The site on this target, a glyoxalase/fosfomycin resistance/dioxygenase domain-containing protein from Pseudomonadota, poses a problem of mixed chemistry. A binder must cover aromatic rings and methionines spread across strands and loops while accommodating the polar groups among them. Ours is a helical minibinder of 65 residues.

Target sequence: MKIVTSLSFPGTCREAFDFYAGVLGGEITAATPYGEGFPGMPTPPQIRDWLMHCWLQVGDQAIMGSDMHPDFAPDMHKPKDGFDVTLHFARVEDARRIFEDLSQGGEVRMPFAESPWSPGFGGFTDRFGVPWMINTMPAPQA

Starting binder: QSLKERKKMLKEYLAFQHAHIDQIINMMIEAERKKKGGDKEYIRELHETKIEIFEEYVRKVSALN

Here is the predicted structure of the unmutated complex.
């Protein structure tokens, strides 16, 4: 079994996934537009270049996304509340770098900082409206 | 065997990709059905698209056998 997060965007899925691929060091292995995904599909003109399906592979893990229009997805064309995508790192230097890069243009909710349970932990909503938390796991001690 | 396992994983991914796209088309059909003055010909074309994406999925899986 694998757990894969599926994110919805209002026409910005390609831009968001290109950004995530660059920051996380991943590869987009599938990107299917509405208009050119299947020849002959009756596609509203305004969404022809939007992505129906996008898959970002990061090592042995992945995230997937799609663009949603309010005409058929009134509750899904924007990111939802009540969740975060949480990234856990072994090293605080890696966590800090990802926090700084991924939060660019977004809104920091919890500044990246040391706490009693983590060498570095923080949270933000990115510039595409996706909520993240970034955590550092303590190293095992001898 | 490594080749057999890689083919199995790709078939599973193709099945998931097909299911994801098929569900989006279902959402488009449902939204059009709920519209005041919804376009019945558009709905028929979307149903035909669901058949075409299933046939494409079947072709891709068959090529892996």
């Amino acid at each position: 079994m694998k757990i894969v997060t599926s994110l919805s965007f209002p026409g910005t899925c390609r831009e968001a996934f290109d950004f995530y691929a660059g920051v996380l060091g991943g590869e987009i292995t599938a990107a299917t537009p509405y208009g050119e995904g299947f020849p002959g599909m009756p596609t509203p003109p305004q969404i022809r270049d939007w992505l129906m399906h996008c898959w970002l592979q990061v090592g042995d893990q992945a995230i997937m996304g799609s663009d949603m229009h309010p005409d058929f997805a009134p509750d899904m064309h924007k990111p939802k509340d009540g969740f975060d995508v949480t990234l856990h790192f072994a090293r605080v230097e890696d966590a800090r770098r990802i926090f700084e890069d991924l939060s660019q243009g977004g809104e920091v909710r919890m500044p990246f900082a040391e706490s009693p349970w983590s060498p570095g932990f923080g949270g933000f909503t990115d510039r595409f409206g996706v909520p993240w938390m970034i955590n550092t796991m303590p190293a095992p001690q001898a | 065997q490594s080749l057999k396992e890689r083919k199995k994983m790709l078939k599973e991914y193709l099945a998931f990709q097909h299911a994801h796209i098929d569900q989006i088309i279902n959402m488009m059909i449902e939204a059009e059905r709920k519209k005041k003055g919804g376009d019945k010909e558009y709905i028929r074309e979307l149903h035909e698209t669901k058949i075409e994406i299933f046939e494409e999925y079947v072709r891709k899986v068959s090529a892996l056998n």

All structures here are computed, so every effect on binding is a prediction rather than a measurement. Each candidate alters the parent sequence, meaning the best binder so far.

## Candidate 1: positions 45 and 56

On binder helix 2, Glu45 goes to Ala and Glu56 to Lys; the glutamates rest against target Pro42 and Phe38, respectively. The variant is predicted to bind about as well as the parent sequence, which stays. Ala45 still meets Pro42, while Lys56 only grazes target Gly37, suggesting that neither acid is essential.

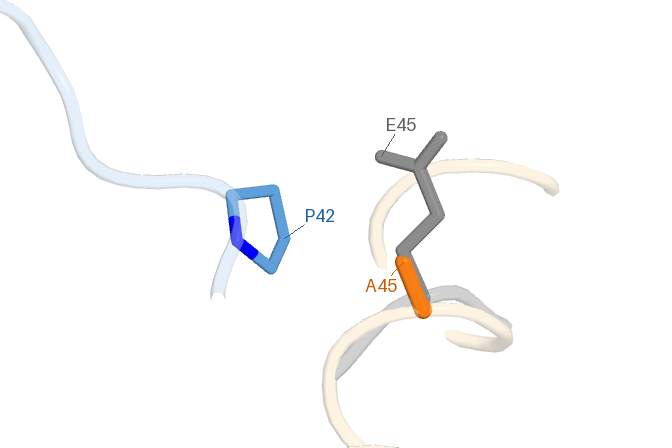
Glu45 to Ala beside target Pro42, with the old side chain gray, the new one orange and the target blue. Throughout, dashed lines are the polar contacts of just the one model drawn; the description keeps to bonds found in a majority of the models.

## Candidate 2: position 13

Tyr13 to Met, on helix 1, replaces a ring that hydrogen-bonds to target His53 and lies against Trp55. Predicted affinity moves upward, and the change is kept. Met13 retains Trp55, and binder Phe16 now reaches target Lys2. A flexible chain may fit here more easily than the ring.

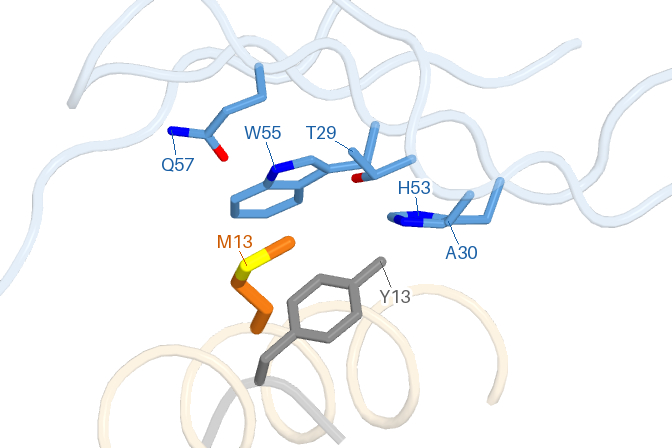
Tyr13 to Met near target His53, Trp55 and Gln57.

## Candidate 3: position 16

Phe16 to Pro removes a helix 1 ring touching target Lys2, Trp55 and Met64. This seems to leave modelled affinity intact, and Phe stays. Proline keeps only Trp55 and usually strains a helix, so the contacts do not explain the tolerance.

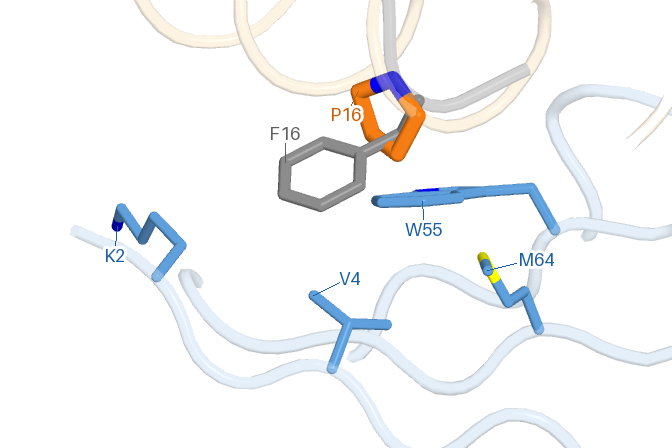
Phe16 to Pro near target Lys2, Trp55 and Met64.

## Candidate 4: position 13

Met13 to Ile alters the side chain lying on target Trp55. The binder is predicted to rank below the parent sequence. Ile still touches Trp55; perhaps its branch near the backbone fits less comfortably.

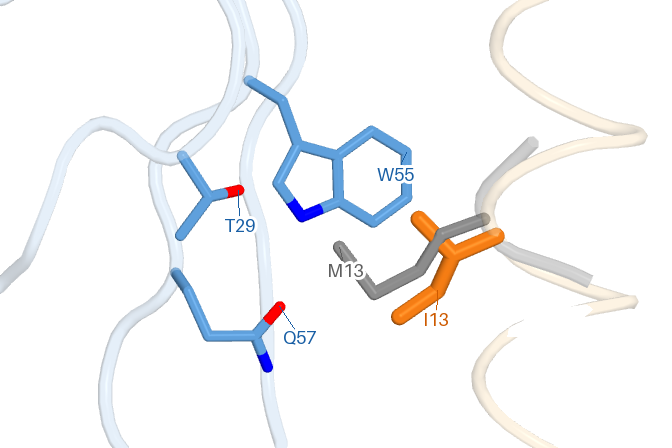
Met13 to Ile near target Thr29, Trp55 and Gln57.

## Candidate 5: positions 13 and 25

Met13 to Glu and Ile25 to Trp replace helix 1 residues touching target Trp55 and Met41, respectively. The complex is expected to form less readily. Glu13 keeps Trp55, and Trp25 spreads over target Tyr34, Met41, Thr43 and Met52, while binder Met28 loses Tyr34 and Met41. The indole may crowd its neighbour, though the new charge could also be responsible.

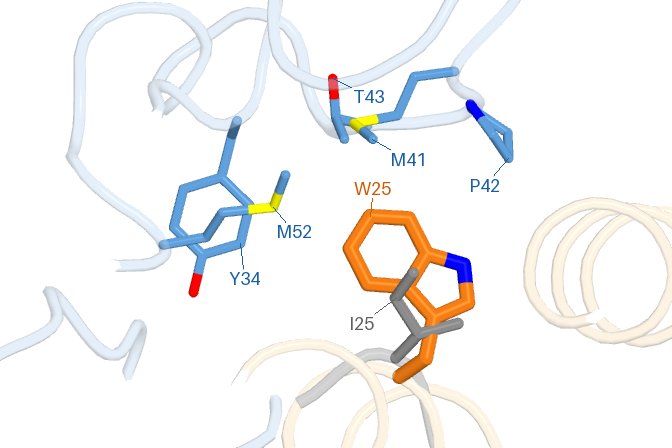
Ile25 to Trp among target Tyr34, Met41, Thr43 and Met52.

## Candidate 6: positions 20 and 27

His20 to Tyr comes with Met27 to Ile, both on helix 1. The histidine hydrogen-bonds to target His53 and Ser66 and touches Met64; the methionine meets target Ala73. The pair sharply decreases predicted affinity. No reliable bound arrangement emerges, so contacts cannot apportion the blame.

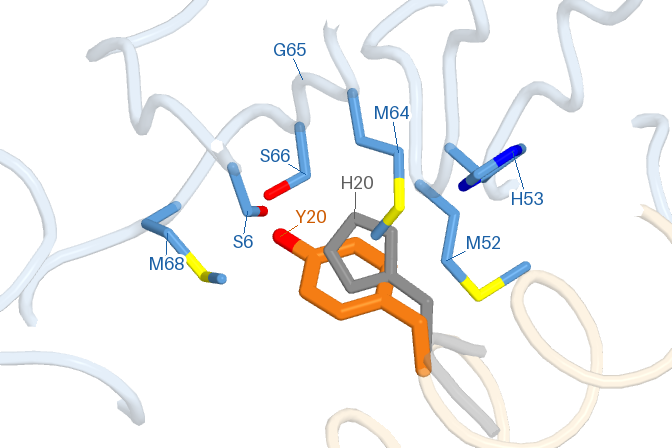
His20 to Tyr, overlaid on the parent sequence's pose, near target His53, Met64 and Ser66.

## Candidate 7: position 45

Glu45 to Ile puts a hydrocarbon where the acid meets target Pro42. Modelled binding is about equal, and Glu stays. Ile keeps that contact; binder Thr49 gains target Phe38 while binder Ile25 loses target Met41, possibly an even trade.

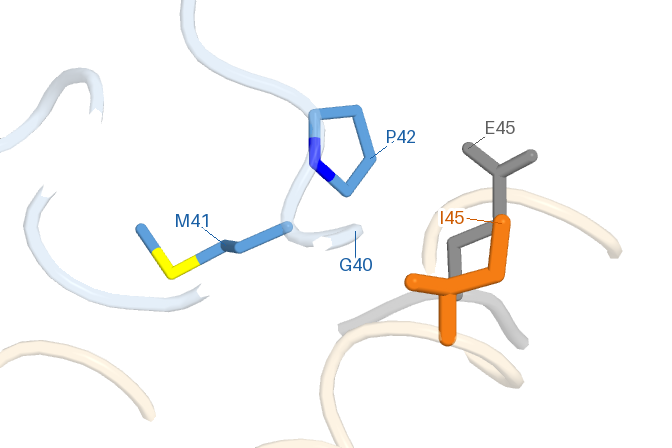
Glu45 to Ile beside target Gly40, Met41 and Pro42.

## Candidate 8: positions 25 and 53

Ile25 to Leu and, on helix 2, Ile53 to Ala alter contacts with target loop residues Met41 and Phe38, respectively. Computed affinity rises, and both changes carry forward. Each keeps its partner, and binder Thr49 gains Phe38. The helices may settle better against the loop, but neither change can be credited alone.

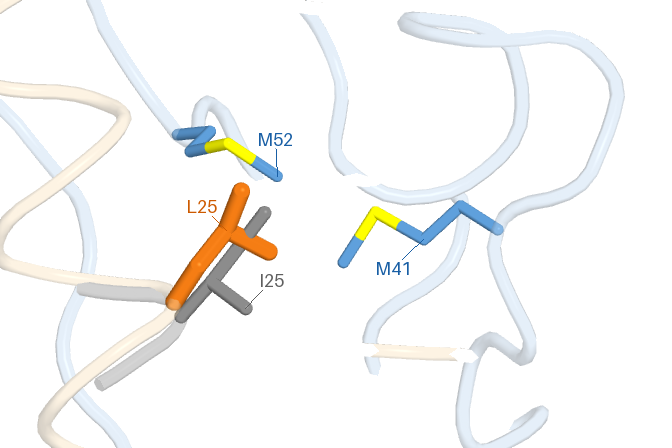
Ile25 to Leu beside target Met41 and Met52.

## Candidate 9: position 16

Phe16 to Ile replaces a ring now touching target Lys2, Val4, Trp55 and Met64. This seems to enhance predicted affinity and is kept. Ile holds all but Val4, while binder Gln17 gains target Trp55 and loses a hydrogen bond to Thr32. A subtle reseating of the helix may matter more than side-chain area.

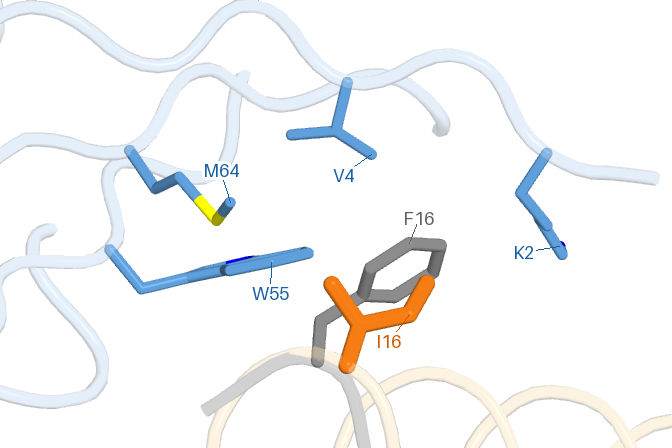
Phe16 to Ile near target Lys2, Val4, Trp55 and Met64.

## Candidate 10: positions 13 and 45

Met13 to Asn and Glu45 to Lys change residues resting on target Trp55 and Pro42. The binder is computed to rank above the parent sequence and replaces it. Both contacts persist, and Asn13 adds hydrogen bonds to target Lys2 and Gln57. A short amide plausibly suits this polar rim, although Lys45 may contribute.

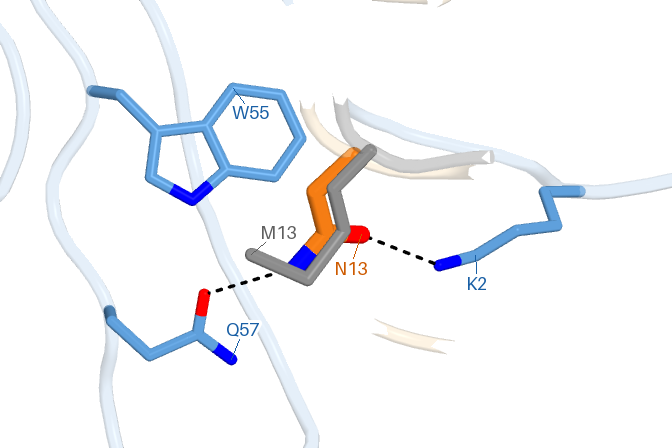
Met13 to Asn near target Lys2, Trp55 and Gln57.

## Candidate 11: position 52

Glu52 to Met alters a helix 2 residue that only brushes target Phe38 and Pro39. The complex is expected to form about as readily, so Glu stays. Met lies against both residues, perhaps too peripherally to matter.

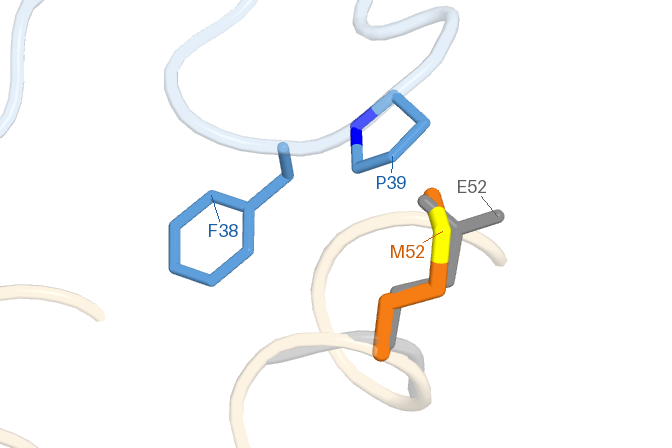
Glu52 to Met beside target Phe38 and Pro39.

## Candidate 12: position 52

Glu52 to Lys reverses the charge skimming that same target loop. The change does not appreciably alter predicted affinity and is not kept. Lys touches target Pro39 and hydrogen-bonds to its backbone, a bond that water could probably supply as well.

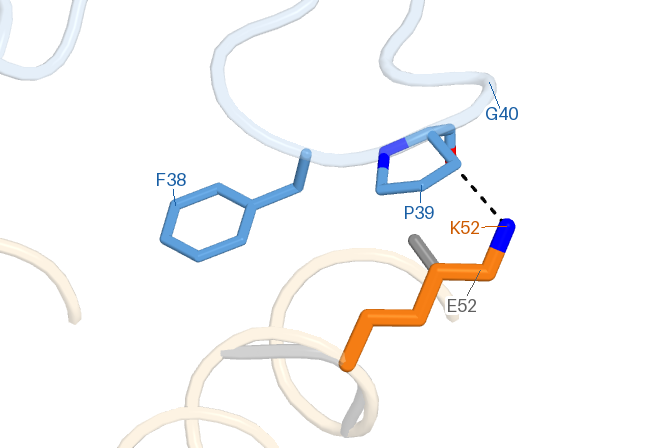
Glu52 to Lys beside target Phe38, Pro39 and Gly40.

## Candidate 13: position 20

His20 to Tyr, now alone, replaces the imidazole that hydrogen-bonds to target His53 and touches Met64. Next to the parent sequence, the variant is predicted to bind far worse. Tyr bonds to target Ser6 and Ser66 and reaches Met68, but loses His53. The longer ring probably fits poorly against the strands, which could also account for candidate 6.

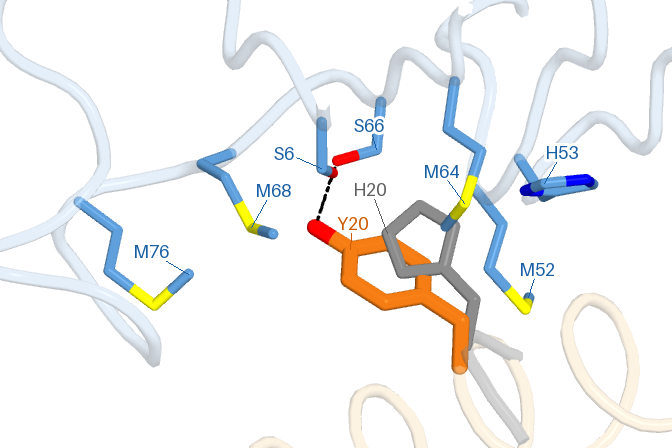
His20 to Tyr among target Ser6, His53, Met64, Ser66 and Met68.

## Candidate 14: position 52

Glu52 to Leu places a branched hydrocarbon where the acid grazes target Phe38 and Pro39. Computed affinity hardly moves, and Glu remains. Leu rests on Pro39, again suggesting an edge position indifferent to chemistry.

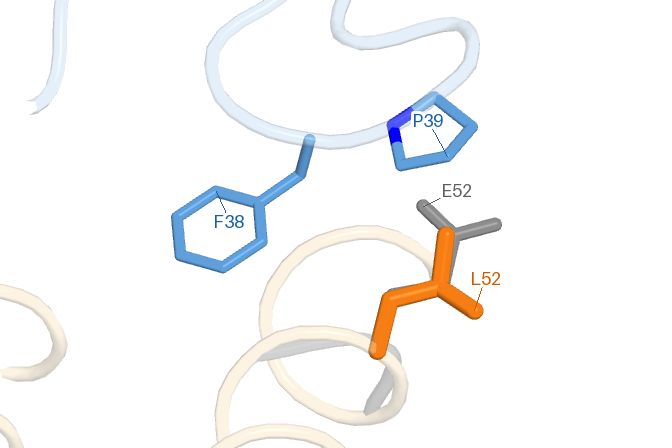
Glu52 to Leu beside target Phe38 and Pro39.

## Candidate 15: positions 13 and 25

Asn13 to Ala comes with Leu25 to Ile. The amide bonds to target Lys2 and Gln57 and touches Trp55; the leucine meets target Met41 and Met52. Predicted affinity seems intact, and the parent sequence stays. Ala13 keeps only Trp55 and Ile25 only Met52, while binder Leu46 picks up Met41. The amide's bonds thus look dispensable, and compactness may be part of its appeal.

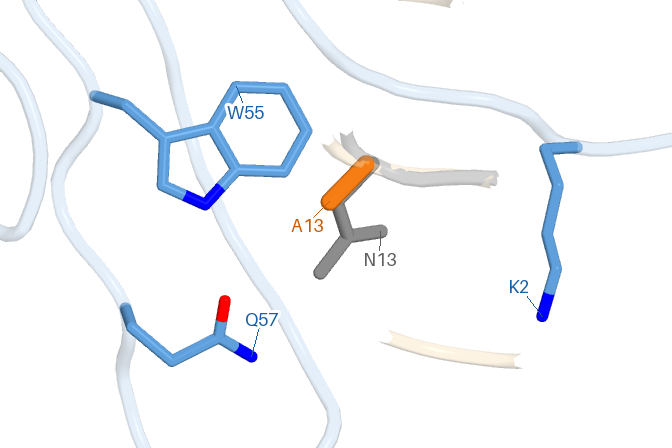
Asn13 to Ala near target Lys2, Trp55 and Gln57.

## Candidate 16: positions 16 and 52

Ile16 to Ala trims a contact with target Lys2, Trp55 and Met64, while Glu52 to Lys alters the residue skimming target Phe38 and Pro39. The binder is predicted to rank alongside the parent sequence, which is retained. Ala16 touches only Trp55, and Lys52 bonds to the Pro39 backbone. Since Lys52 alone is neutral, position 16 apparently needs little bulk.

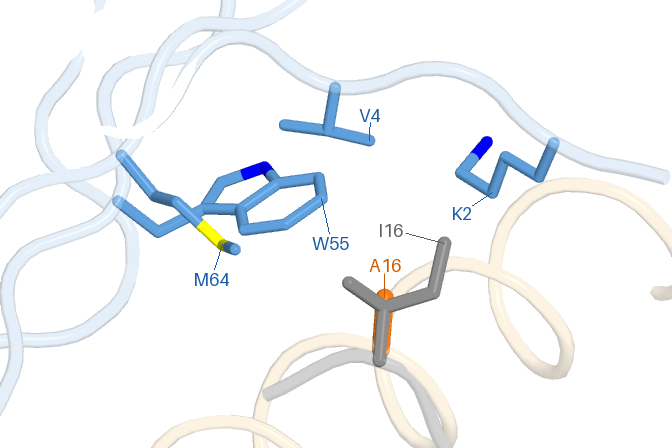
Ile16 to Ala near target Lys2, Trp55 and Met64.

## Candidate 17: position 33

Arg33 to Lys changes a helix 1 residue with no lasting target contact. The complex is expected to form about as readily, and Arg stays. Lys likewise makes no steady contact and preserves the charge, which probably explains the result.

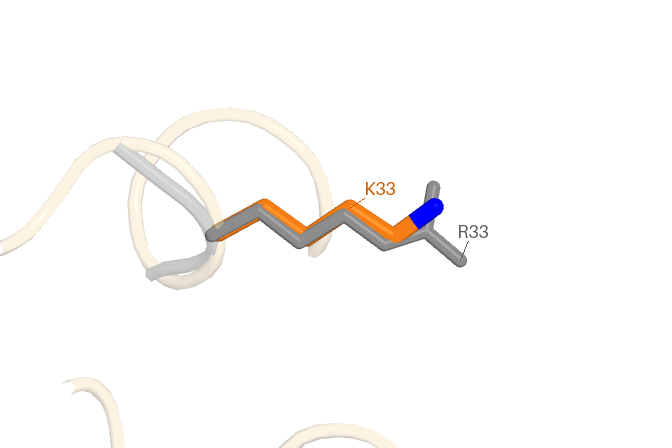
Arg33 to Lys, with no target residue close enough to draw.

## What the target wants

The best design overall is candidate 10: QSLKERKKMLKENLAIQHAHIDQILNMMIEAERKKKGGDKEYIRKLHETKIEAFEEYVRKVSALN

It carries Tyr13 to Asn, Phe16 to Ile, Ile25 to Leu, Glu45 to Lys and Ile53 to Ala, and is predicted to bind far better than the start, with a confidently modelled interface.

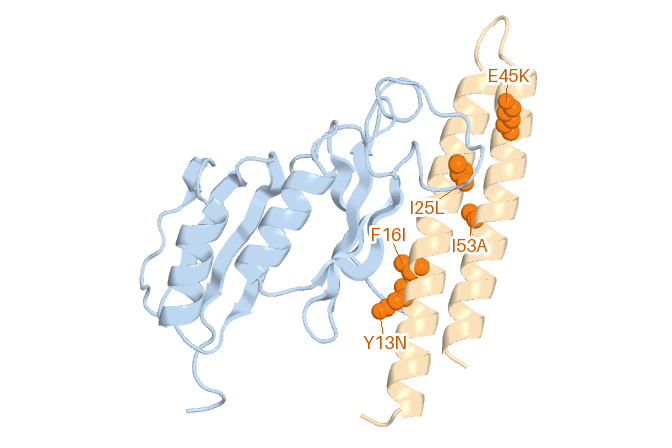
The final complex, with the target pale blue, the binder pale orange and side chains that differ from the start as orange spheres.

The predictions favor an interface carried by binder helix 1, with His20 hydrogen-bonded to target His53. Beyond it, binder Ile21, Ile24, Leu25, Met27 and Met28 form a hydrophobic face over target Tyr34, Phe38, Met41, Met52, Met68 and Phe72, though most are not individually tested. Near target Trp55, compact Asn or Ala serves at binder position 13, and Ile is preferred to Phe at 16, where Ala is also tolerated.

Helix 2 covers the target loop from Phe38 to Pro42, where a small binder Ala53 is favored in combination with Leu25. Binder positions 45 and 52 accept charged and nonpolar side chains alike.

Above all, the predictions argue against Tyr at binder position 20, then against Tyr or Ile at 13 and the pairing of Glu13 with Trp25. At this site, fit appears to count for more than added contacts.